# Changing a minibinder against a Vibrio sensor histidine kinase

The target, a Vibrio sensor histidine kinase or one domain of it: MDIIADRCTSNLILSFIQYSIRVNQVAAFLLGKALRAQELNIDFRLDPTCQLSNNQTKLDDHQLCTVLGNLIENAFDSCRINQTKSPYVGILITDAGQDILIEVSDNGSGLSIQEKEVIWNRGVTRKDDKEDHGLGLYLVDHYVKQAGGFINIDNAEPQGCIFSVFIPNYINN

The starting binder: SKEEKRLLILKAVREFREEMKDEDFGDKAFYITASNADEDEDDVFATVEQAKAAFVELIESLRQ

In silico complex, binder last:
Amino acid sequence: MDIIADRCTSNLILSFIQYSIRVNQVAAFLLGKALRAQELNIDFRLDPTCQLSNNQTKLDDHQLCTVLGNLIENAFDSCRINQTKSPYVGILITDAGQDILIEVSDNGSGLSIQEKEVIWNRGVTRKDDKEDHGLGLYLVDHYVKQAGGFINIDNAEPQGCIFSVFIPNYINN
Amino acid sequence: SKEEKRLLILKAVREFREEMKDEDFGDKAFYITASNADEDEDDVFATVEQAKAAFVELIESLRQ
Repeated sequence: MDIIADRCTSNLILSFIQYSIRVNQVAAFLLGKALRAQELNIDFRLDPTCQLSNNQTKLDDHQLCTVLGNLIENAFDSCRINQTKSPYVGILITDAGQDILIEVSDNGSGLSIQEKEVIWNRGVTRKDDKEDHGLGLYLVDHYVKQAGGFINIDNAEPQGCIFSVFIPNYINN
Repeated sequence: SKEEKRLLILKAVREFREEMKDEDFGDKAFYITASNADEDEDDVFATVEQAKAAFVELIESLRQ
């Protein structure tokens, strides 16, 4: 038991996720990504203002995890492709406003103007792994648009990307 | 517009994040990560609660 807890390395991350993310599927999903980041030697940083009480968007919990997960995996890929020294991925998910806001930042390669124009297209990938079909960001764009949401991409300073996704959260319809 | 309000929220979120760094809440209190796991958990969560309360008030101020 303690060996598994030691491999997670931070009861703080687990406690914070359980405290802040009350949608169980999203909480379990984030913990899985934190463990994955540890395997990749990427610093997984949760914004202290994360909070998610429930999901009343047009996306179910699985689809929300797909959006979140594909943004996180893209950030991991950016760090790996760039061979970034001291890589990190920052995560914010919050329902404090009228939308669920997901923001995923990294200190990886960043995107050129040309890459930003095509990264959403089906089949576009920066990996040479033949098992990667280039569907991750396409699915993000597809689901967010169908849910009435909004996507923003910025470059991070001094390097990397910030992906921001707003998904309307309908309270009482 | 709805998109204009969303972009205003992004600007506010990023300014809030920068203010957290400048307030010296401790770099670890700004992010929850494995590298700050040896800090006193009660102190971290007290800081988290203060940050969340301030953040919620900021977001509420932008709802007009």

The binder's first helix lies across target strands bearing L101, E103, F150 and F166. Its loop runs beside target F44 to L46, and its second helix meets target L12, F16 and Y19 and extends toward A96. All structures and outcomes here are computed, not measured. Each variant is compared with the parent sequence, the best design so far.

## Variant 1

If the binder acquires Y to W at position 31 and A to I at position 51, which way does binding move?

Upward, by prediction. Binder Y31 touched target R45, while the broader W31 also covers L46, D47 and G90. Binder I51 reaches target P48, where alanine only grazed T49. The added packing probably helps, and both changes are carried forward.

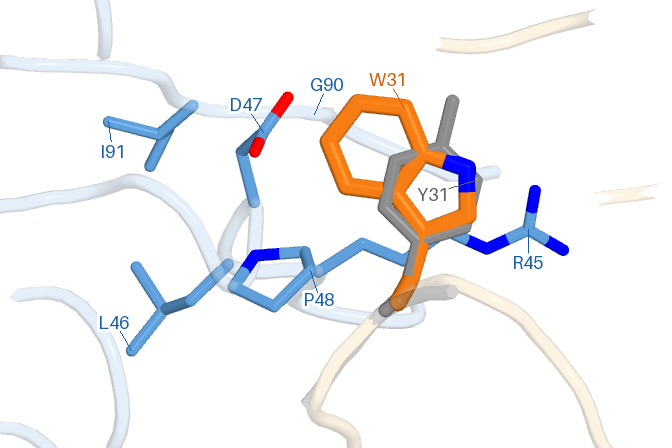
Y to W at position 31 near target R45, L46 and D47, with the old side chain gray, the new orange and the target blue. In every panel, a dashed line is a polar contact in that particular model; the text follows the consensus of the predictions, so the two can differ.

## Variant 2

Should I worry about L to V at position 10, F to S at 16, A to T at 37 and E to Q at 41?

Yes, predicted binding falls sharply. Binder L10 nestled among target L101, N152, S164 and F166, but the shorter valine keeps only F166. Binder R14 also loses its bonds to target E103 and S164. Binder positions 16 and 37 had little contact to lose, and Q41 adds a hydrogen bond to target S15.

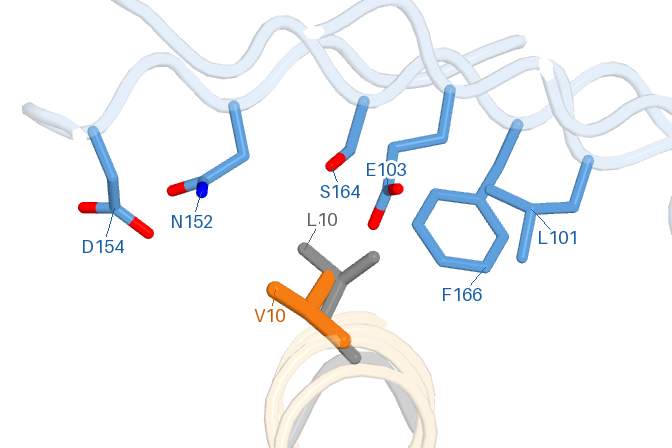
L to V at position 10, with target L101, N152, S164 and F166.

## Variant 3

If I introduce D to A at position 22 and A to V at 29, does binding go down?

No, it is predicted to hold about steady. Neither position makes lasting contact with the target, before or after. The parent sequence stays.

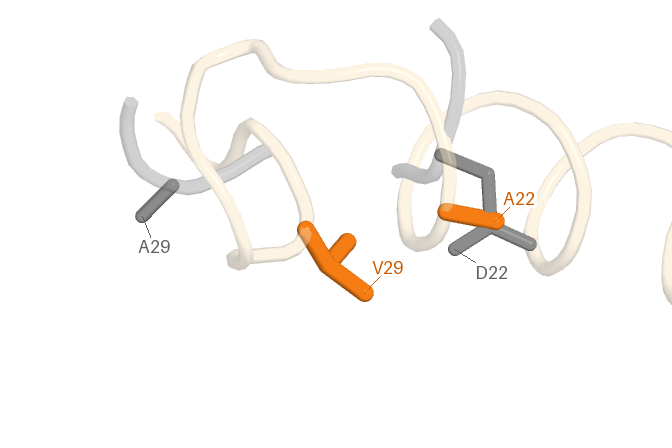
A to V at position 29 and D to A at 22, with no target residue close enough to draw.

## Variant 4

Where does binding go with R to L at position 6, I to H at 9, R to E at 14 and R to N at 17?

Far down, in the prediction, and the binder cannot be placed reliably. Its arginines formed salt bridges with target D47, D99, E103 and D154, and I9 touched target F166. Removing those positive charges and bringing in glutamate probably disfavors this acidic surface.

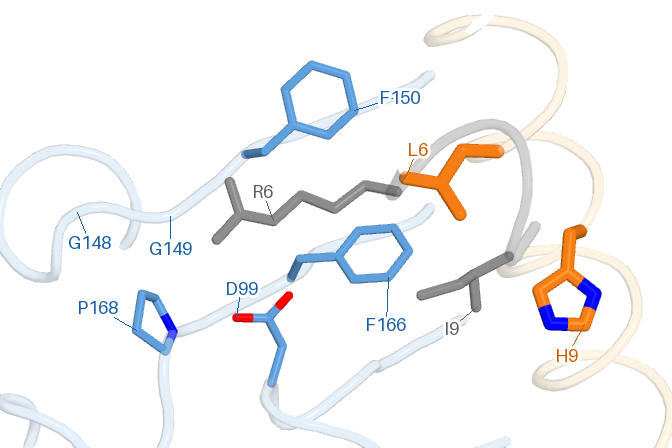
R to L at position 6 and I to H at 9, overlaid on the parent pose near target D99 and F166.

## Variant 5

Is there a risk in E to D at position 3, L to E at 10, N to A at 36 and I to V at 59?

Yes, modelled binding is much worse, with no dependable pose. The likeliest cause is a charge replacing binder L10 against nonpolar target L101 and F166, though the shortened residues 3 and 59 also had contacts, with target F150 and A96.

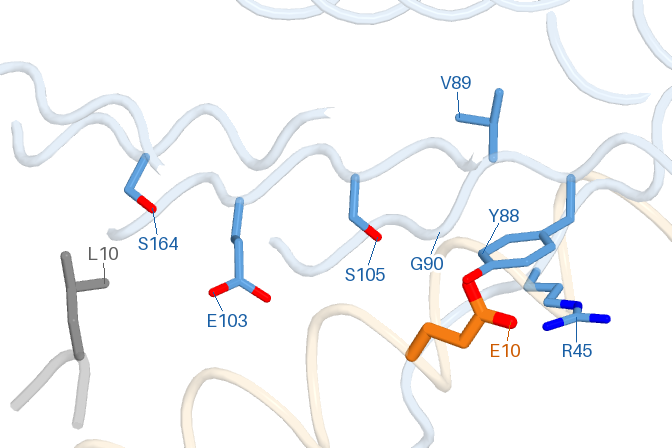
L to E at position 10, overlaid on the parent pose with target R45, E103 and S164.

## Variant 6

Does binding drop with I to N at position 32 and I to V at 51?

Yes, it is predicted to. Binder I32 lay against target L12 and F16 and made a backbone hydrogen bond with L46. Polar N32 bonds to target D43 instead, and binder W31 loses much of its packing. Binder V51 still touches target P48, which points toward position 32.

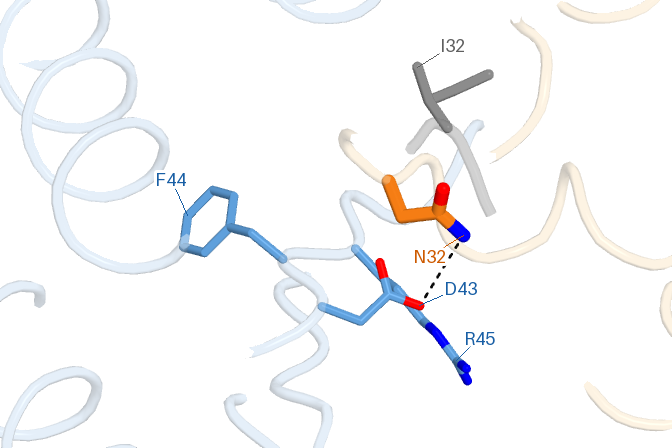
I to N at position 32, with target D43, F44 and R45.

## Variant 7

Which way do R to K at position 17 and A to V at 34 move binding?

Steeply downward, as modelled, leaving the pose uncertain. Binder R17 bridged target D47 and E103, and A34 touched target T9. Lysine keeps the charge but lacks arginine's broad bonding group, while branched valine may constrain the loop. Either could contribute.

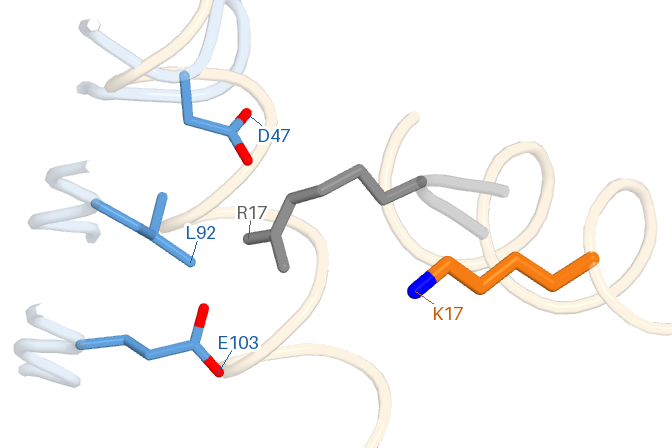
R to K at position 17, overlaid on the parent pose near target D47 and E103.

## Variant 8

Might R to Y at position 14 and R to E at 17 harm binding?

Yes, a large loss is predicted, and no convincing pose emerges. Neither replacement can form the arginines' salt bridges, and binder E17 would probably repel target D47 and E103.

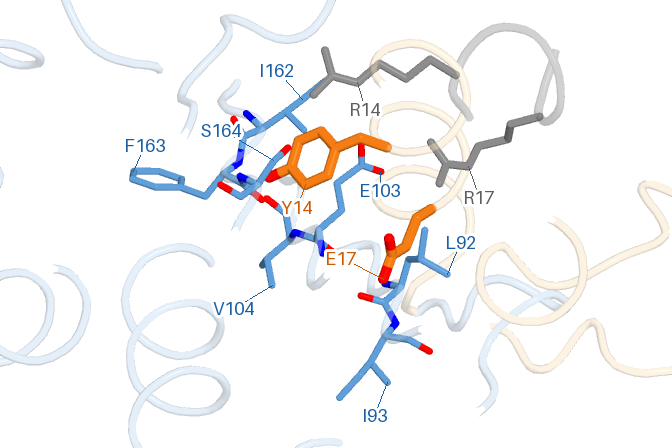
R to Y at position 14 and R to E at 17, overlaid on the parent pose near target E103 and S164.

## Variant 9

With R to I at position 6 and R to K at 17, does binding go down?

Yes, predicted binding weakens. Binder I6 still lies against target F150 and F166 but gives up the salt bridge to D99. Binder K17 retains its bridges to target D47 and E103, so the lost D99 link is the more visible cost.

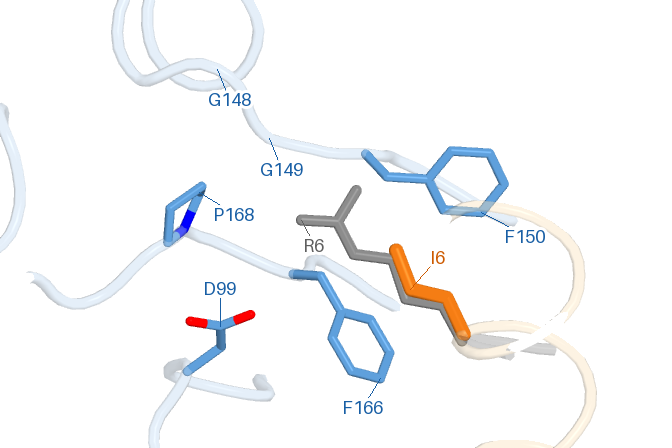
R to I at position 6, with target D99, F150 and F166.

## Variant 10

Where does binding head with R to Y at position 6, A to E at 34, V to L at 56 and I to M at 59?

Upward, the prediction says. Binder Y6 sets a ring against target F150 and F166 and replaces the D99 salt bridge with a hydrogen bond. Binder E34 reaches beyond target T9 to touch I13 and hydrogen-bond with Q38. Binder L56 gains target A96, and M59 extends from A96 to G97. No single change can be credited, and all join the parent sequence.

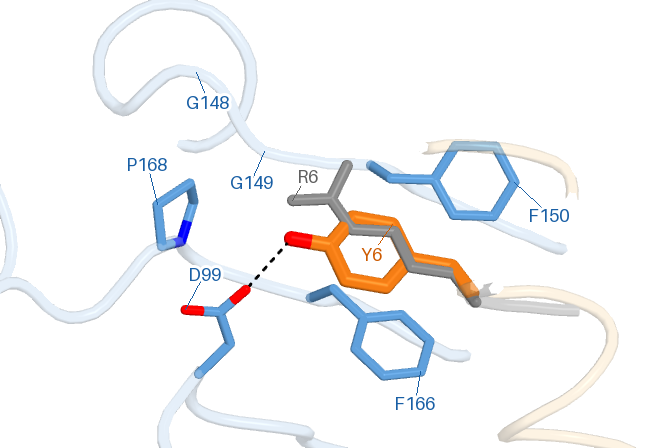
R to Y at position 6, with target D99, F150 and F166.

## Variant 11

Should I be wary of E to S at position 34, N to V at 36, E to T at 41 and V to W at 48?

Yes, binding is expected to fall greatly. The shorter binder S34 and T41 lose hydrogen bonds to target Q38 and S15, and V36 makes no lasting contact. Binder W48 touches more of the target, but F45 loses target Y19, perhaps through crowding.

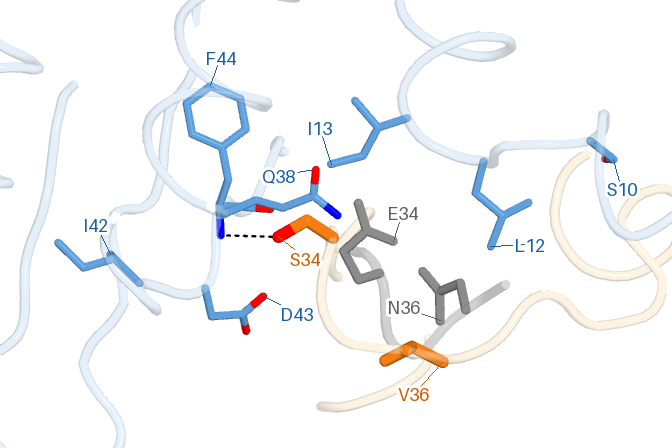
E to S at position 34 and N to V at 36, with target L12, I13 and Q38.

## Variant 12

Does binding decline after L to Y at position 10, R to H at 14, I to H at 51 and K to A at 52?

Yes, it declines in the model. Binder Y10 bonds to target D154 but leaves L101 and N152, and H14 keeps none of arginine's contacts. Binder A52 loses hydrogen bonds to target S20 and C50, while H51 still meets target P48. The lost polar links probably outweigh the new one.

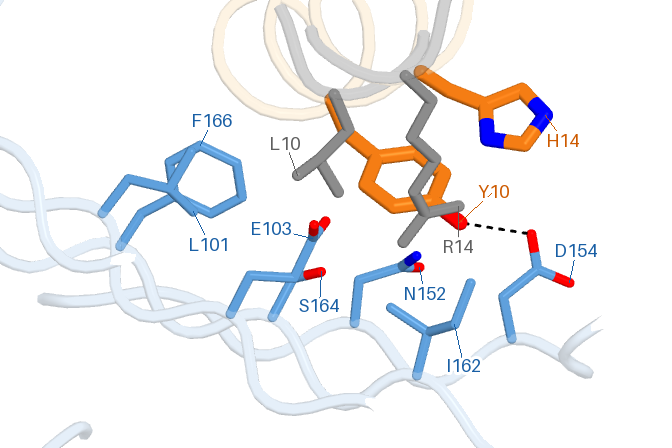
L to Y at position 10 and R to H at 14, with target L101, E103 and D154.

## Variant 13

Which direction follows R to K at position 17, E to D at 34, E to F at 49 and F to I at 55?

Sharply downward, by prediction. Binder K17 now bridges only target D47, and the shorter D34 bonds to target S10 instead of Q38. Binder F49 touches target Y19 but cannot hydrogen-bond to it, and I55 loses target T94 and A96. These losses may add up.

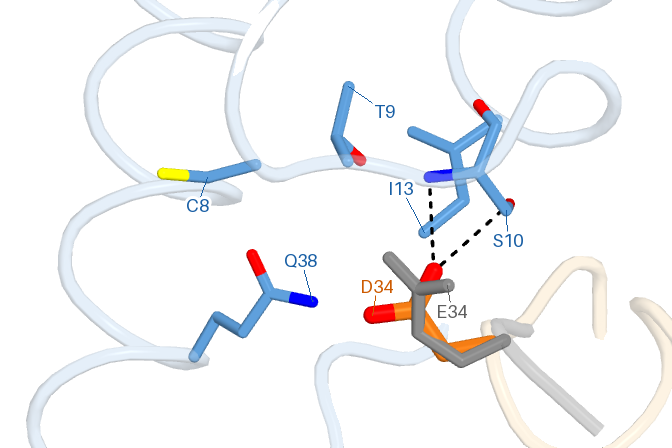
E to D at position 34, with target S10, I13 and Q38.

## Variant 14

Is there cause for concern in L to V at position 10, V to L at 13, R to K at 14 and R to K at 63?

Yes, predicted binding is far weaker. The binder shifts, and none of the new residues holds the target. Positions 13 and 63 had only glancing contacts, so losing the binder's L10 packing and R14 bonds probably matters more.

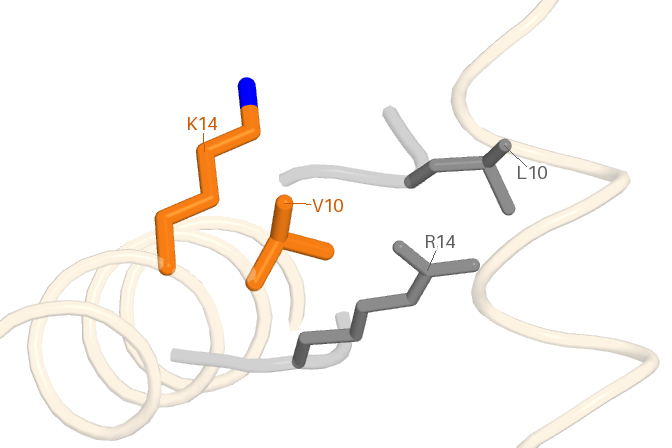
L to V at position 10 and R to K at 14, with no target residue close enough to draw.

## Variant 15

If I introduce V to I at position 13, R to F at 14, I to F at 32 and E to Y at 34, does binding go down?

Yes, the computed drop is large, with no trustworthy pose. Binder F14 cannot pair with target E103 or D154, and rings at 32 and 34 may fit poorly where the parent loop met target L46 and Q38.

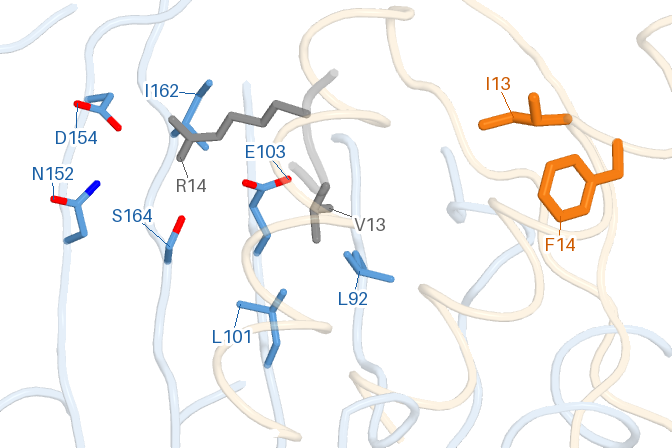
R to F at position 14 and V to I at 13, overlaid on the parent pose near target L101, E103 and D154.

## Variant 16

How does binding respond to L to Y at position 10 and F to V at 45?

It most likely falls. Binder Y10 again bonds to target D154, while binder R14 loses D154 and S164, suggesting competition. Binder V45 gives up all of phenylalanine's packing against target L12, S15, F16 and Y19.

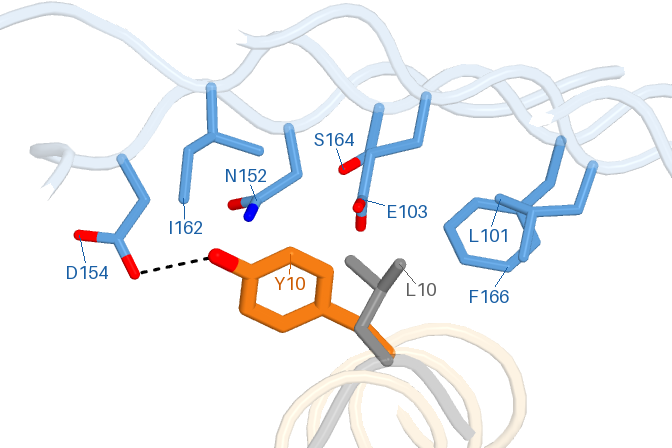
L to Y at position 10, with target L101, D154, S164 and F166.

## What this target wants

The best predicted design is variant 10, which includes the changes from variant 1: SKEEKYLLILKAVREFREEMKDEDFGDKAFWITESNADEDEDDVFATVEQIKAAFLELMESLRQ

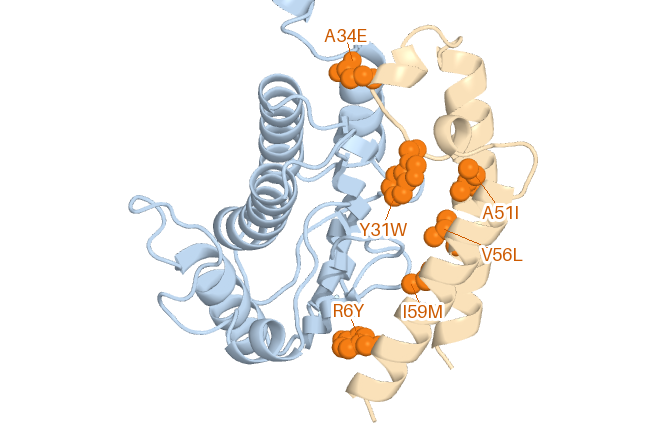
The final complex, with the target pale blue, the binder pale orange and changed side chains as orange spheres.

Changes always came in groups, so individual preferences are inferences. On the binder's first helix, the predictions favor leucine at 10 against target L101 and F166, and arginines at 14 and 17 facing target D47, E103 and D154. Binder position 6 suits a side chain such as tyrosine that both covers target F150 and bonds to D99.

In the binder's loop, they favor a broad aromatic at 31, isoleucine at 32 beside target L46, and glutamate at 34 reaching target Q38. On its second helix, they favor phenylalanines at 45 and 55, hydrogen-bonding residues at 49 and 52, and larger nonpolar side chains at 51, 56 and 59 near target P48 and A96.

The predictions argue against acidic residues at binder positions 10, 14 or 17, a polar residue at 32, and shrinking the nonpolar anchors at 10, 45 and 55.